# Shaping a nanobody against a bacterial VRR-NUC domain protein

A phenylalanine sits on a loop of this target, a bacterial VRR-NUC domain-containing protein, beside hydrophobic residues from its strands and a helix. The starting nanobody (VHH) is modelled across that surface. All structures and binding effects here come from computation, not from the bench.

Target: MLEKDIEQYLVKRCKALGWLCPKFTSPGRRSVPDRIVIMPDARIAFVELKRGTIKASKAQAYEHDKLRKLGHLVFVIGSCQGVDRFIGEMS

Starting nanobody: QVQLQESGGGLVQAGGSLRLSCAASGSNVSNGLMGWYRQAPGKQREFVAISLGGHTVDAGSVKGRFTISRDNAKNTVYLQMNSLEPEDTAVYYCNVQFRRKNYWGQGTQVTVSA

Predicted structure:
Amino acid sequence: MLEKDIEQYLVKRCKALGWLCPKFTSPGRRSVPDRIVIMPDARIAFVELKRGTIKASKAQAYEHDKLRKLGHLVFVIGSCQGVDRFIGEMS
Amino acid sequence: QVQLQESGGGLVQAGGSLRLSCAASGSNVSNGLMGWYRQAPGKQREFVAISLGGHTVDAGSVKGRFTISRDNAKNTVYLQMNSLEPEDTAVYYCNVQFRRKNYWGQGTQVTVSA
């Protein structure tokens, strides 16, 4: 399953729930999470998409740690099942 | 605790501009996620824009017309609203997410007349 397929599934599931799922990446910054999910009451979570067993790179892990230290939720999702778990946790 | 004070709302004719400000007090929230939401009468509160760490995201409905910015030294976030339309009429709320807590301002009314 390609990373793009998992990303499309996330976007589709968010749309069905009325959650926004815009891209978060900036041309001048790499290794930031791929998407920010915006939910009711301004709840937000950052989502990094990776194929199956692929782990976040060292640069990605560093950026994720910075966000977590600031108090933000960061998820690394590698499957459509992982998307469903994320949605369940945020619901 | 963080207190948020919005300002800059008011009445403006269509095509006009307004700049909203939201000053935070009680804690330095420069590392937090700062954003703007709006609520028109009878509608759900709607995402407008957010800023975190030099990155910004805005709603498609305001794309190209509204710009979020922040001045961390003043603990303040701004929303520059250009090319205003009657459909932009709403109460605009400042939101700060800091240490996993959401803080909201009391809102500022923006009214766009035809």
């Amino acid at each position: 399953m390609l990373e793009k397929d998992i990303e499309q599934y996330l976007v589709k599931r968010c749309k069905a729930l009325g959650w926004l799922c815009p891209k978060f990446t900036s041309p001048g910054r790499r290794s930031v999470p791929d998407r920010i999910v915006i939910m009711p009451d301004a709840r937000i979570a950052f989502v990094e998409l990776k194929r199956g067993t692929i782990k976040a790179s060292k640069a990605q892990a560093y950026e994720h740690d910075k966000l977590r230290k600031l108090g933000h939720l960061v998820f690394v999702i590698g499957s459509c099942q992982g998307v469903d778990r994320f949605i369940g946790e945020m619901s | 605790q963080v207190q948020l004070q919005e300002s800059g709302g008011g009445l403006v004719q269509a095509g006009g501009s307004l700049r909203l400000s939201c000053a935070a007090s009680g804690s330095n929230v420069s590392n937090g996620l700062m954003g703007w939401y709006r609520q028109a009468p009878g509608k759900q509160r709607e995402f407008v824009a957010i800023s975190l760490g030099g990155h910004t995201v805005d709603a498609g409905s305001v794309k190209g017309r509204f710009t979020i910015s922040r001045d961390n030294a003043k603990n303040t976030v701004y929303l520059q609203m250009n090319s205003l339309e009657p459909e932009d009429t709403a109460v605009y709320y400042c939101n700060v997410q800091f240490r996993r807590k959401n803080y909201w301002g009391q809102g500022t009314q923006v009214t766009v007349s035809a």

Numbering runs sequentially along each chain, with no antibody scheme. Mutations are always in the nanobody, and the parent is the best design so far.

## The strand face and its rim

The first variant is L33R/V57L/N95D. In CDR1, L33 rests on target I44 and H72; V57 in CDR2 lies against target P22 and F24; N95 in CDR3 grazes target A42. For the complex, this is predicted to be a strongly affinity-reducing change. No reliable pose emerges, perhaps because new charges face a largely nonpolar surface.

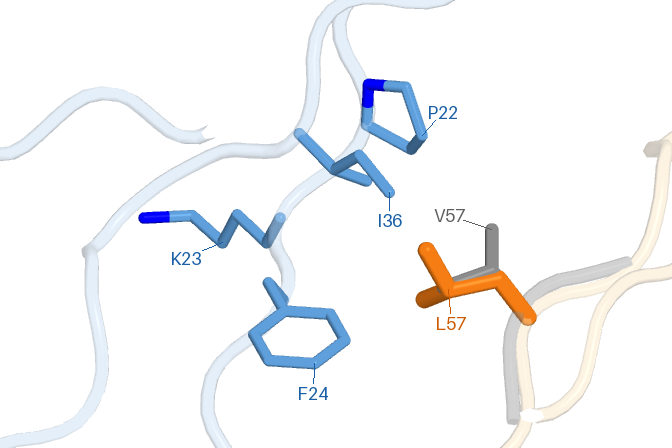
V57L laid onto the parent's pose near target P22, F24 and I36, with the old side chain gray, the new one orange and target residues blue. The close-ups each come from a single predicted structure, whose polar contacts are dashed; the text counts only contacts that most of the models share.

Next is G53D/Q97E/R100I. G53 in CDR2 brushes target R29, while in CDR3, Q97 hydrogen-bonds to the target A42 backbone and R100 leans on target G71. Against the parent, it loses heavily on predicted affinity and has no dependable placement. Glutamate lacks glutamine's donor amide, which may matter at A42.

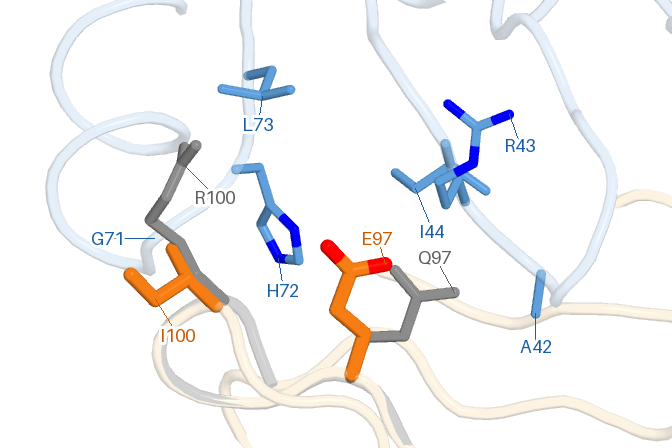
Q97E and R100I laid onto the parent's pose near target A42, R43 and G71.

G53L changes only that glycine beside target R29. Think of it as a predicted upgrade to binding, and the new parent. The L53 backbone hydrogen-bonds to target R29, and its side chain meets the target's helix at L70. Leucine probably adds nonpolar burial and may also restrain a flexible loop.

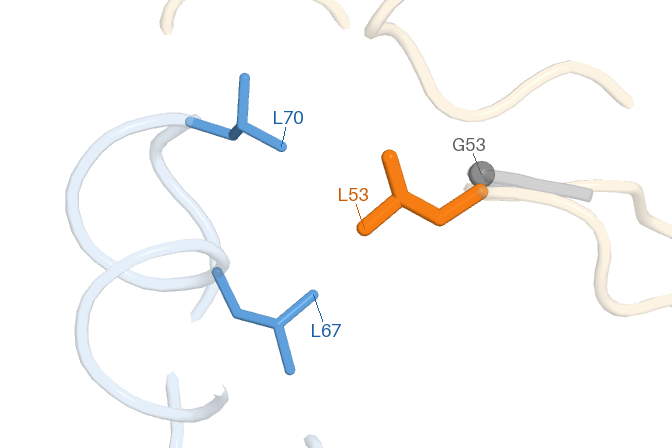
G53L near target L67 and L70.

L33I/V57I/R99G alters L33, on target I44 and H72; V57, on target P22 and F24; and R99 in CDR3, just reaching target L70. In the modelled complex, affinity drops sharply, and the pose is uncertain. Isoleucine branches closer to the backbone than leucine and may fit poorly at 33, though nothing isolates that.

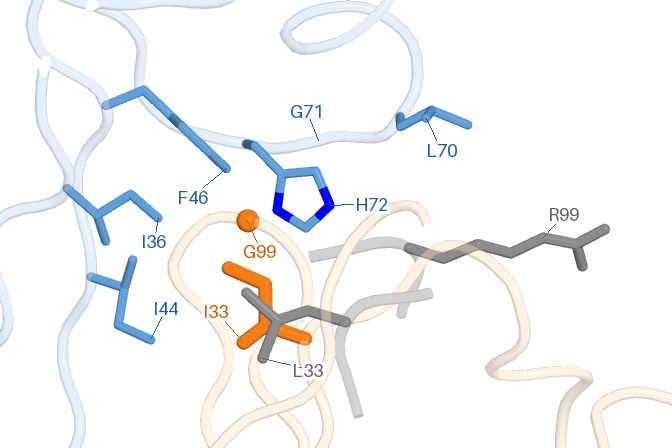
L33I and R99G near target I44, L70 and H72.

In N31R/L33F/L52A, N31 of CDR1 starts out skimming target L70, L33 on target I44 and H72, and L52 of CDR2 on target F46. The variant loses to the parent by a wide predicted margin, with no trustworthy pose. Phenylalanine could crowd position 33 while alanine leaves a gap at 52.

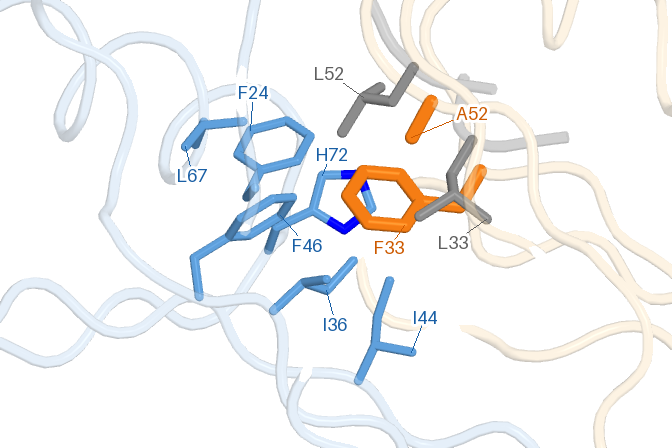
L33F and L52A near target I44, F46 and H72.

L33E/I50T/R100Y replaces L33 (against target I44 and H72), I50 in CDR2 (lightly on target I36) and R100 (against target G71). Expect a major downgrade to binding. The model cannot place it confidently, possibly because polar groups are costly to bury against the target's isoleucines.

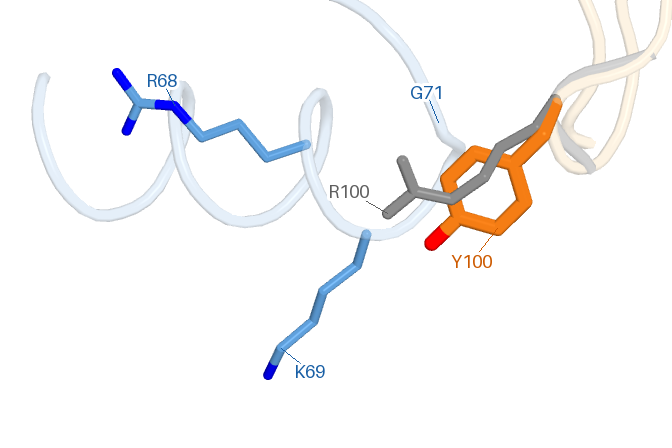
R100Y laid onto the parent's pose near target R68, K69 and G71.

## CDR2 and the target's F24 loop

L52F/H55N/V57I lies wholly in CDR2. L52 contacts target F46, and V57 target P22 and F24. H55 sits against target F24, R29 and V32 and hydrogen-bonds to S26. For the complex, this is computed to be an affinity-enhancing change, and it becomes the parent.

F52 now reaches target F24, F46, L67, L70 and H72. N55 lies against target T25 and hydrogen-bonds to its backbone, while I57 covers target P22 and I36. L53 gives up target L70, and its backbone bonds to target S26. An aromatic ring bridging loop, strand and helix is an appealing explanation, but the three mutations share the credit.

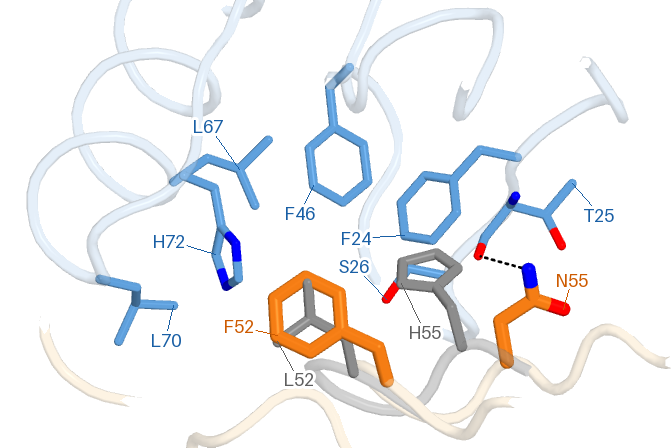
H55N and L52F near target F24, T25, F46 and L67.

I50R/G54T/R100Y changes I50, in slight contact with target I36 and I38; G54 of CDR2, grazing target P27; and R100, on target G71. It falls far behind the parent in predicted affinity and has no settled pose. A long, charged arginine seems ill suited to those isoleucines.

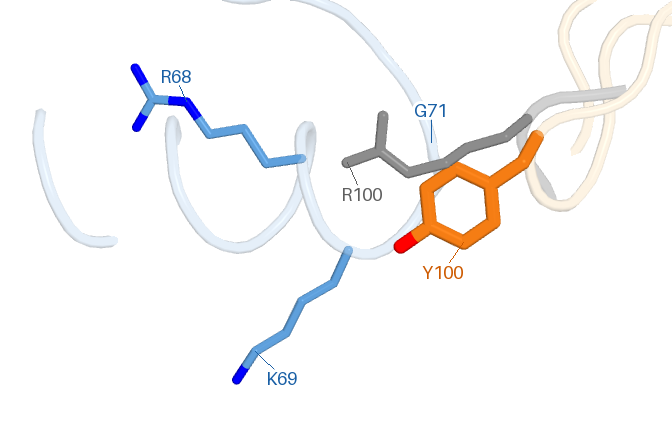
R100Y laid onto the parent's pose beside target R68, K69 and G71.

With G54D/N55P/N95L, the old contacts are N55's backbone-directed bond to target T25 and light touches from G54 to target P27 and N95 to target A42. Think of it as a steep predicted downgrade. The pose is unreliable; proline cannot supply asparagine's side-chain hydrogen bond and may distort the turn.

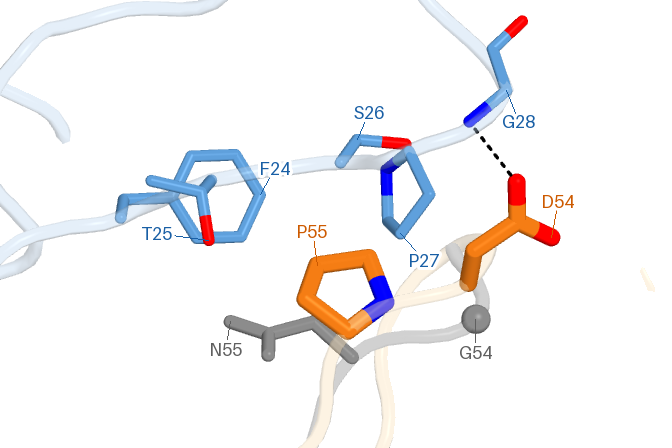
N55P and G54D near target T25, S26 and P27.

L33H/N55S/R100F swaps L33 on target I44 and H72, N55 bonded to target T25, and R100 on target G71. In the complex, the predicted effect is a large reduction in affinity, with no convincing placement. Serine may be too short to reach T25, and histidine too polar for position 33.

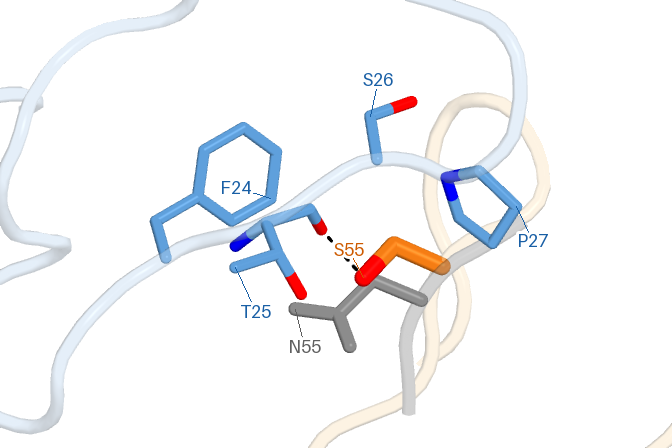
N55S near target F24, T25 and S26.

L33M/L53R/N95D involves L33 on target I44 and H72, L53 with its backbone bond to target S26, and N95 at the edge of target A42. Against the parent, it is a heavy predicted loss, and no firm pose is found. Arginine at 53 might be repelled by target R29 or K66.

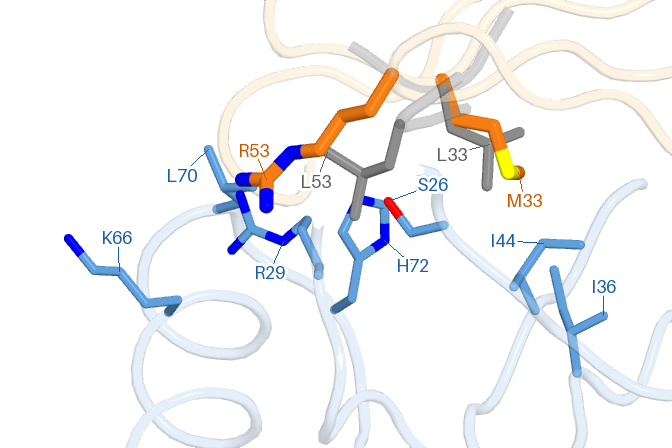
L53R and L33M laid onto the parent's pose near target R29, I44, K66 and H72.

## Around the target's helix

L53G/R99N/R100G shortens L53, backbone-bonded to target S26; R99, brushing target L70; and R100, on target G71. Treat it as a predicted downgrade. G53 keeps the S26 bond, N99 still brushes L70, and G100 makes a backbone-to-backbone hydrogen bond with L70. That new bond apparently does not repay the loss of side chains or the added flexibility.

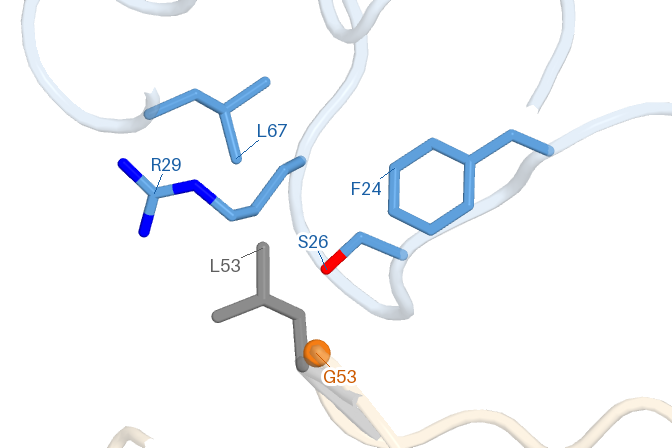
L53G near target F24, S26 and R29.

In F52L/L53H/N102Y, F52 begins among target F24, F46, L67, L70 and H72, L53 bonds to target S26, and N102 of CDR3 skims target D41 and A42. The modelled complex is much weaker, and its pose is unresolved. Leucine probably cannot span the space that the ring fills.

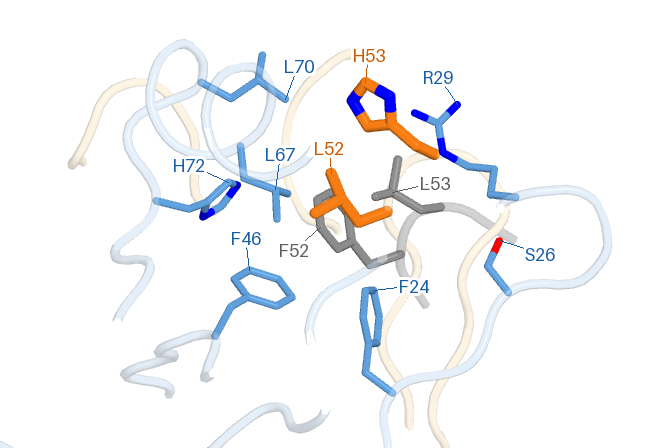
F52L and L53H near target F24, R29, F46 and L70.

N31Y/I50L/L53P changes two light contacts, N31 with target L70 and I50 with target I36 and I38, plus L53, whose backbone bonds to target S26. It loses badly to the parent on predicted affinity, without a credible pose. Proline has no backbone NH and restricts the loop, so it may disrupt that bond.

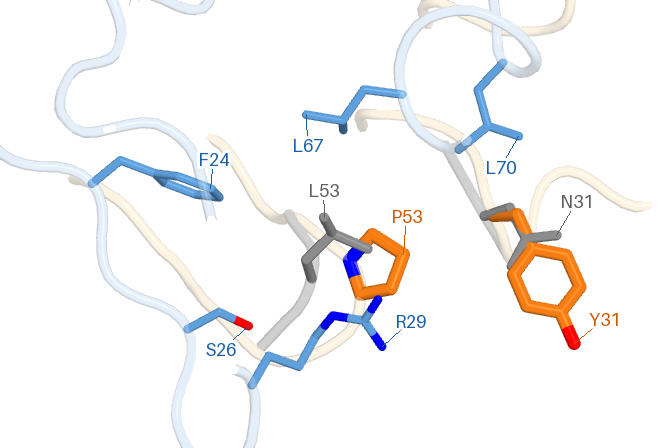
L53P and N31Y near target S26, R29 and L70.

## Where the loop and helix meet

N31F/G54W/N55Y puts aromatics in place of N31 (grazing target L70), G54 (grazing target P27) and N55 (bonded to target T25). Think of it as a severe downgrade in computed binding. No clear pose results, and the tight CDR2 turn may simply lack room for such rings.

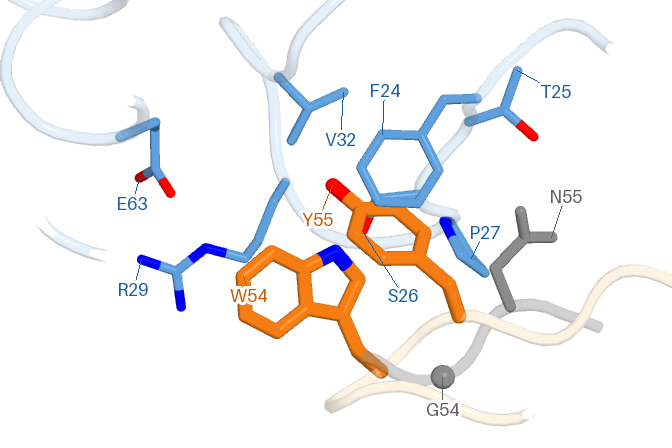
N55Y and G54W near target T25, P27 and R29.

N31L/F52Y/R100S alters N31 at the edge of target L70, F52 among target F24, F46, L67, L70 and H72, and R100 on target G71. For the complex, it is predicted to be strongly affinity-reducing.

Y52 keeps F46 and H72 and hydrogen-bonds to H72, but loses F24, L67 and L70. L31 finds no steady partner, S100 only skims target L70 and G71, and L33 slips off H72. The hydroxyl may draw the ring out of its nonpolar seat, although the other mutations could contribute.

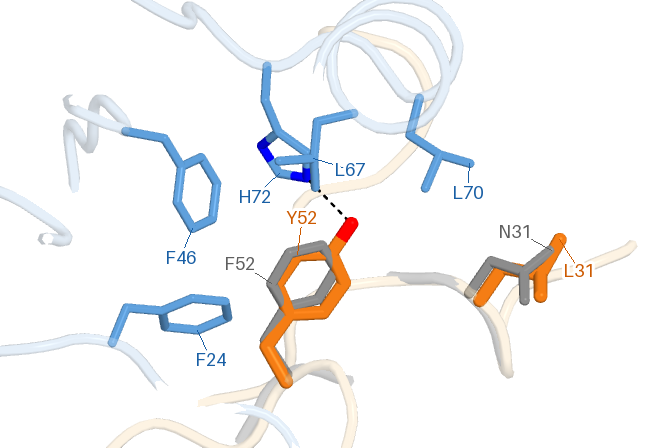
F52Y and N31L near target F24, F46, L70 and H72.

L53G on its own removes the side chain from a residue whose backbone bonds to target S26. Against the parent, it loses heavily on predicted affinity. The bond survives, so the contacts do not explain the drop, or why it exceeds that of L53G/R99N/R100G. Leucine may help by holding CDR2 in shape.

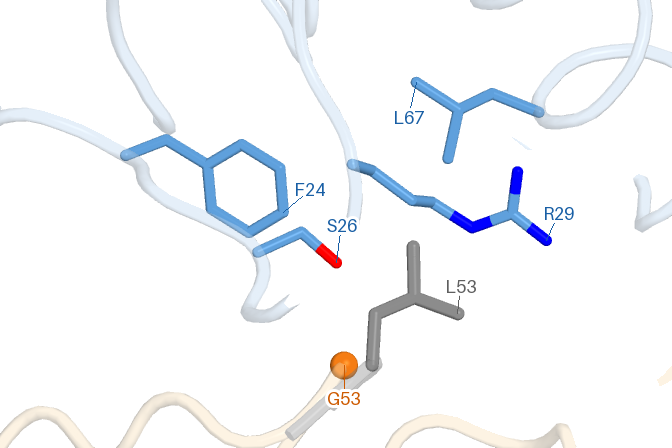
L53G alone near target S26, R29 and L67.

F52L/L53G/N55H restores starting residues in place of F52 (among target F24, F46, L67, L70 and H72), L53 (bonded to target S26) and N55 (bonded to target T25). Expect a large downgrade to binding. L52 retains only F46, and G53 has no stable contact. H55 lies against target F24, S26, R29 and V32, and I57 picks up F24. Only V57I separates this variant from the start, so that mutation alone seems unable to account for the gains.

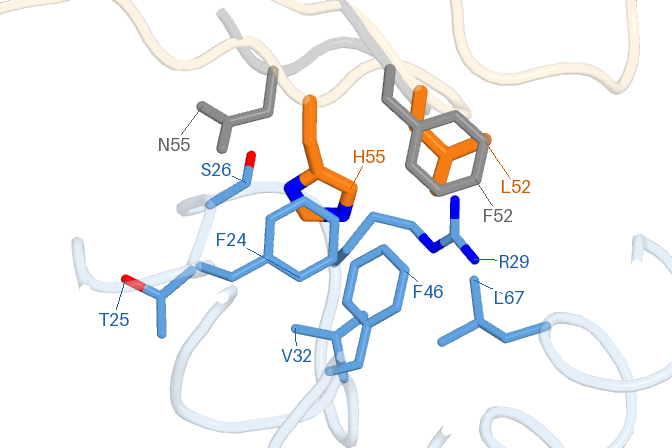
F52L and N55H near target F24, T25, R29 and F46.

## The whole interface

The best design carries L52F/G53L/H55N/V57I. It is predicted to bind far better than the start, with moderate confidence in the modelled interface.

Best design: QVQLQESGGGLVQAGGSLRLSCAASGSNVSNGLMGWYRQAPGKQREFVAISFLGNTIDAGSVKGRFTISRDNAKNTVYLQMNSLEPEDTAVYYCNVQFRRKNYWGQGTQVTVSA

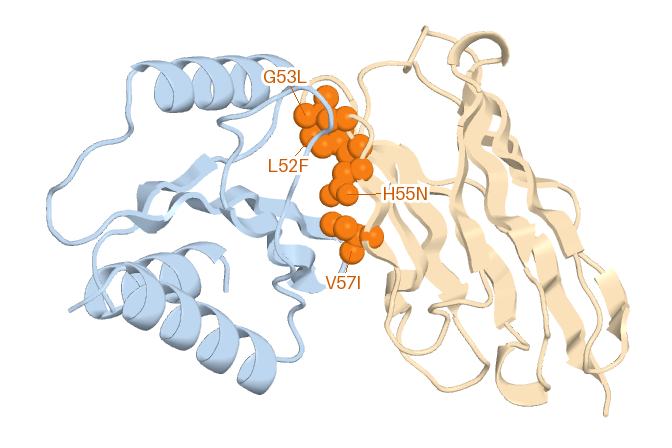
The final complex, with the target pale blue, the nanobody pale orange and side chains that differ from the start as orange spheres.

The predictions favor a nonpolar aromatic at nanobody position 52, bridging target F24, F46 and the helix. Beside it, they favor leucine over glycine at 53, the only preference tested in isolation. The best design also has a small amide at 55 for the target T25 backbone, and a branched aliphatic at 57 over target P22 and I36.

Around that core, they favor keeping nanobody L33 on target I44 and H72, Q97 bonded to the target A42 backbone, and R100 on target G71. Framework residues, never varied here, complete the interface: Y37 and W104 on target A42, and F47 on target L20 and I38.

The models discourage charges facing the hydrophobic strands, proline or bulky rings in the turn at 53 to 55, and tyrosine or smaller residues at 52. Every variant that changes L33 or G54 is also predicted to be far worse. These warnings come from combined mutations, often without a reliable pose, so they remain tentative for any single residue.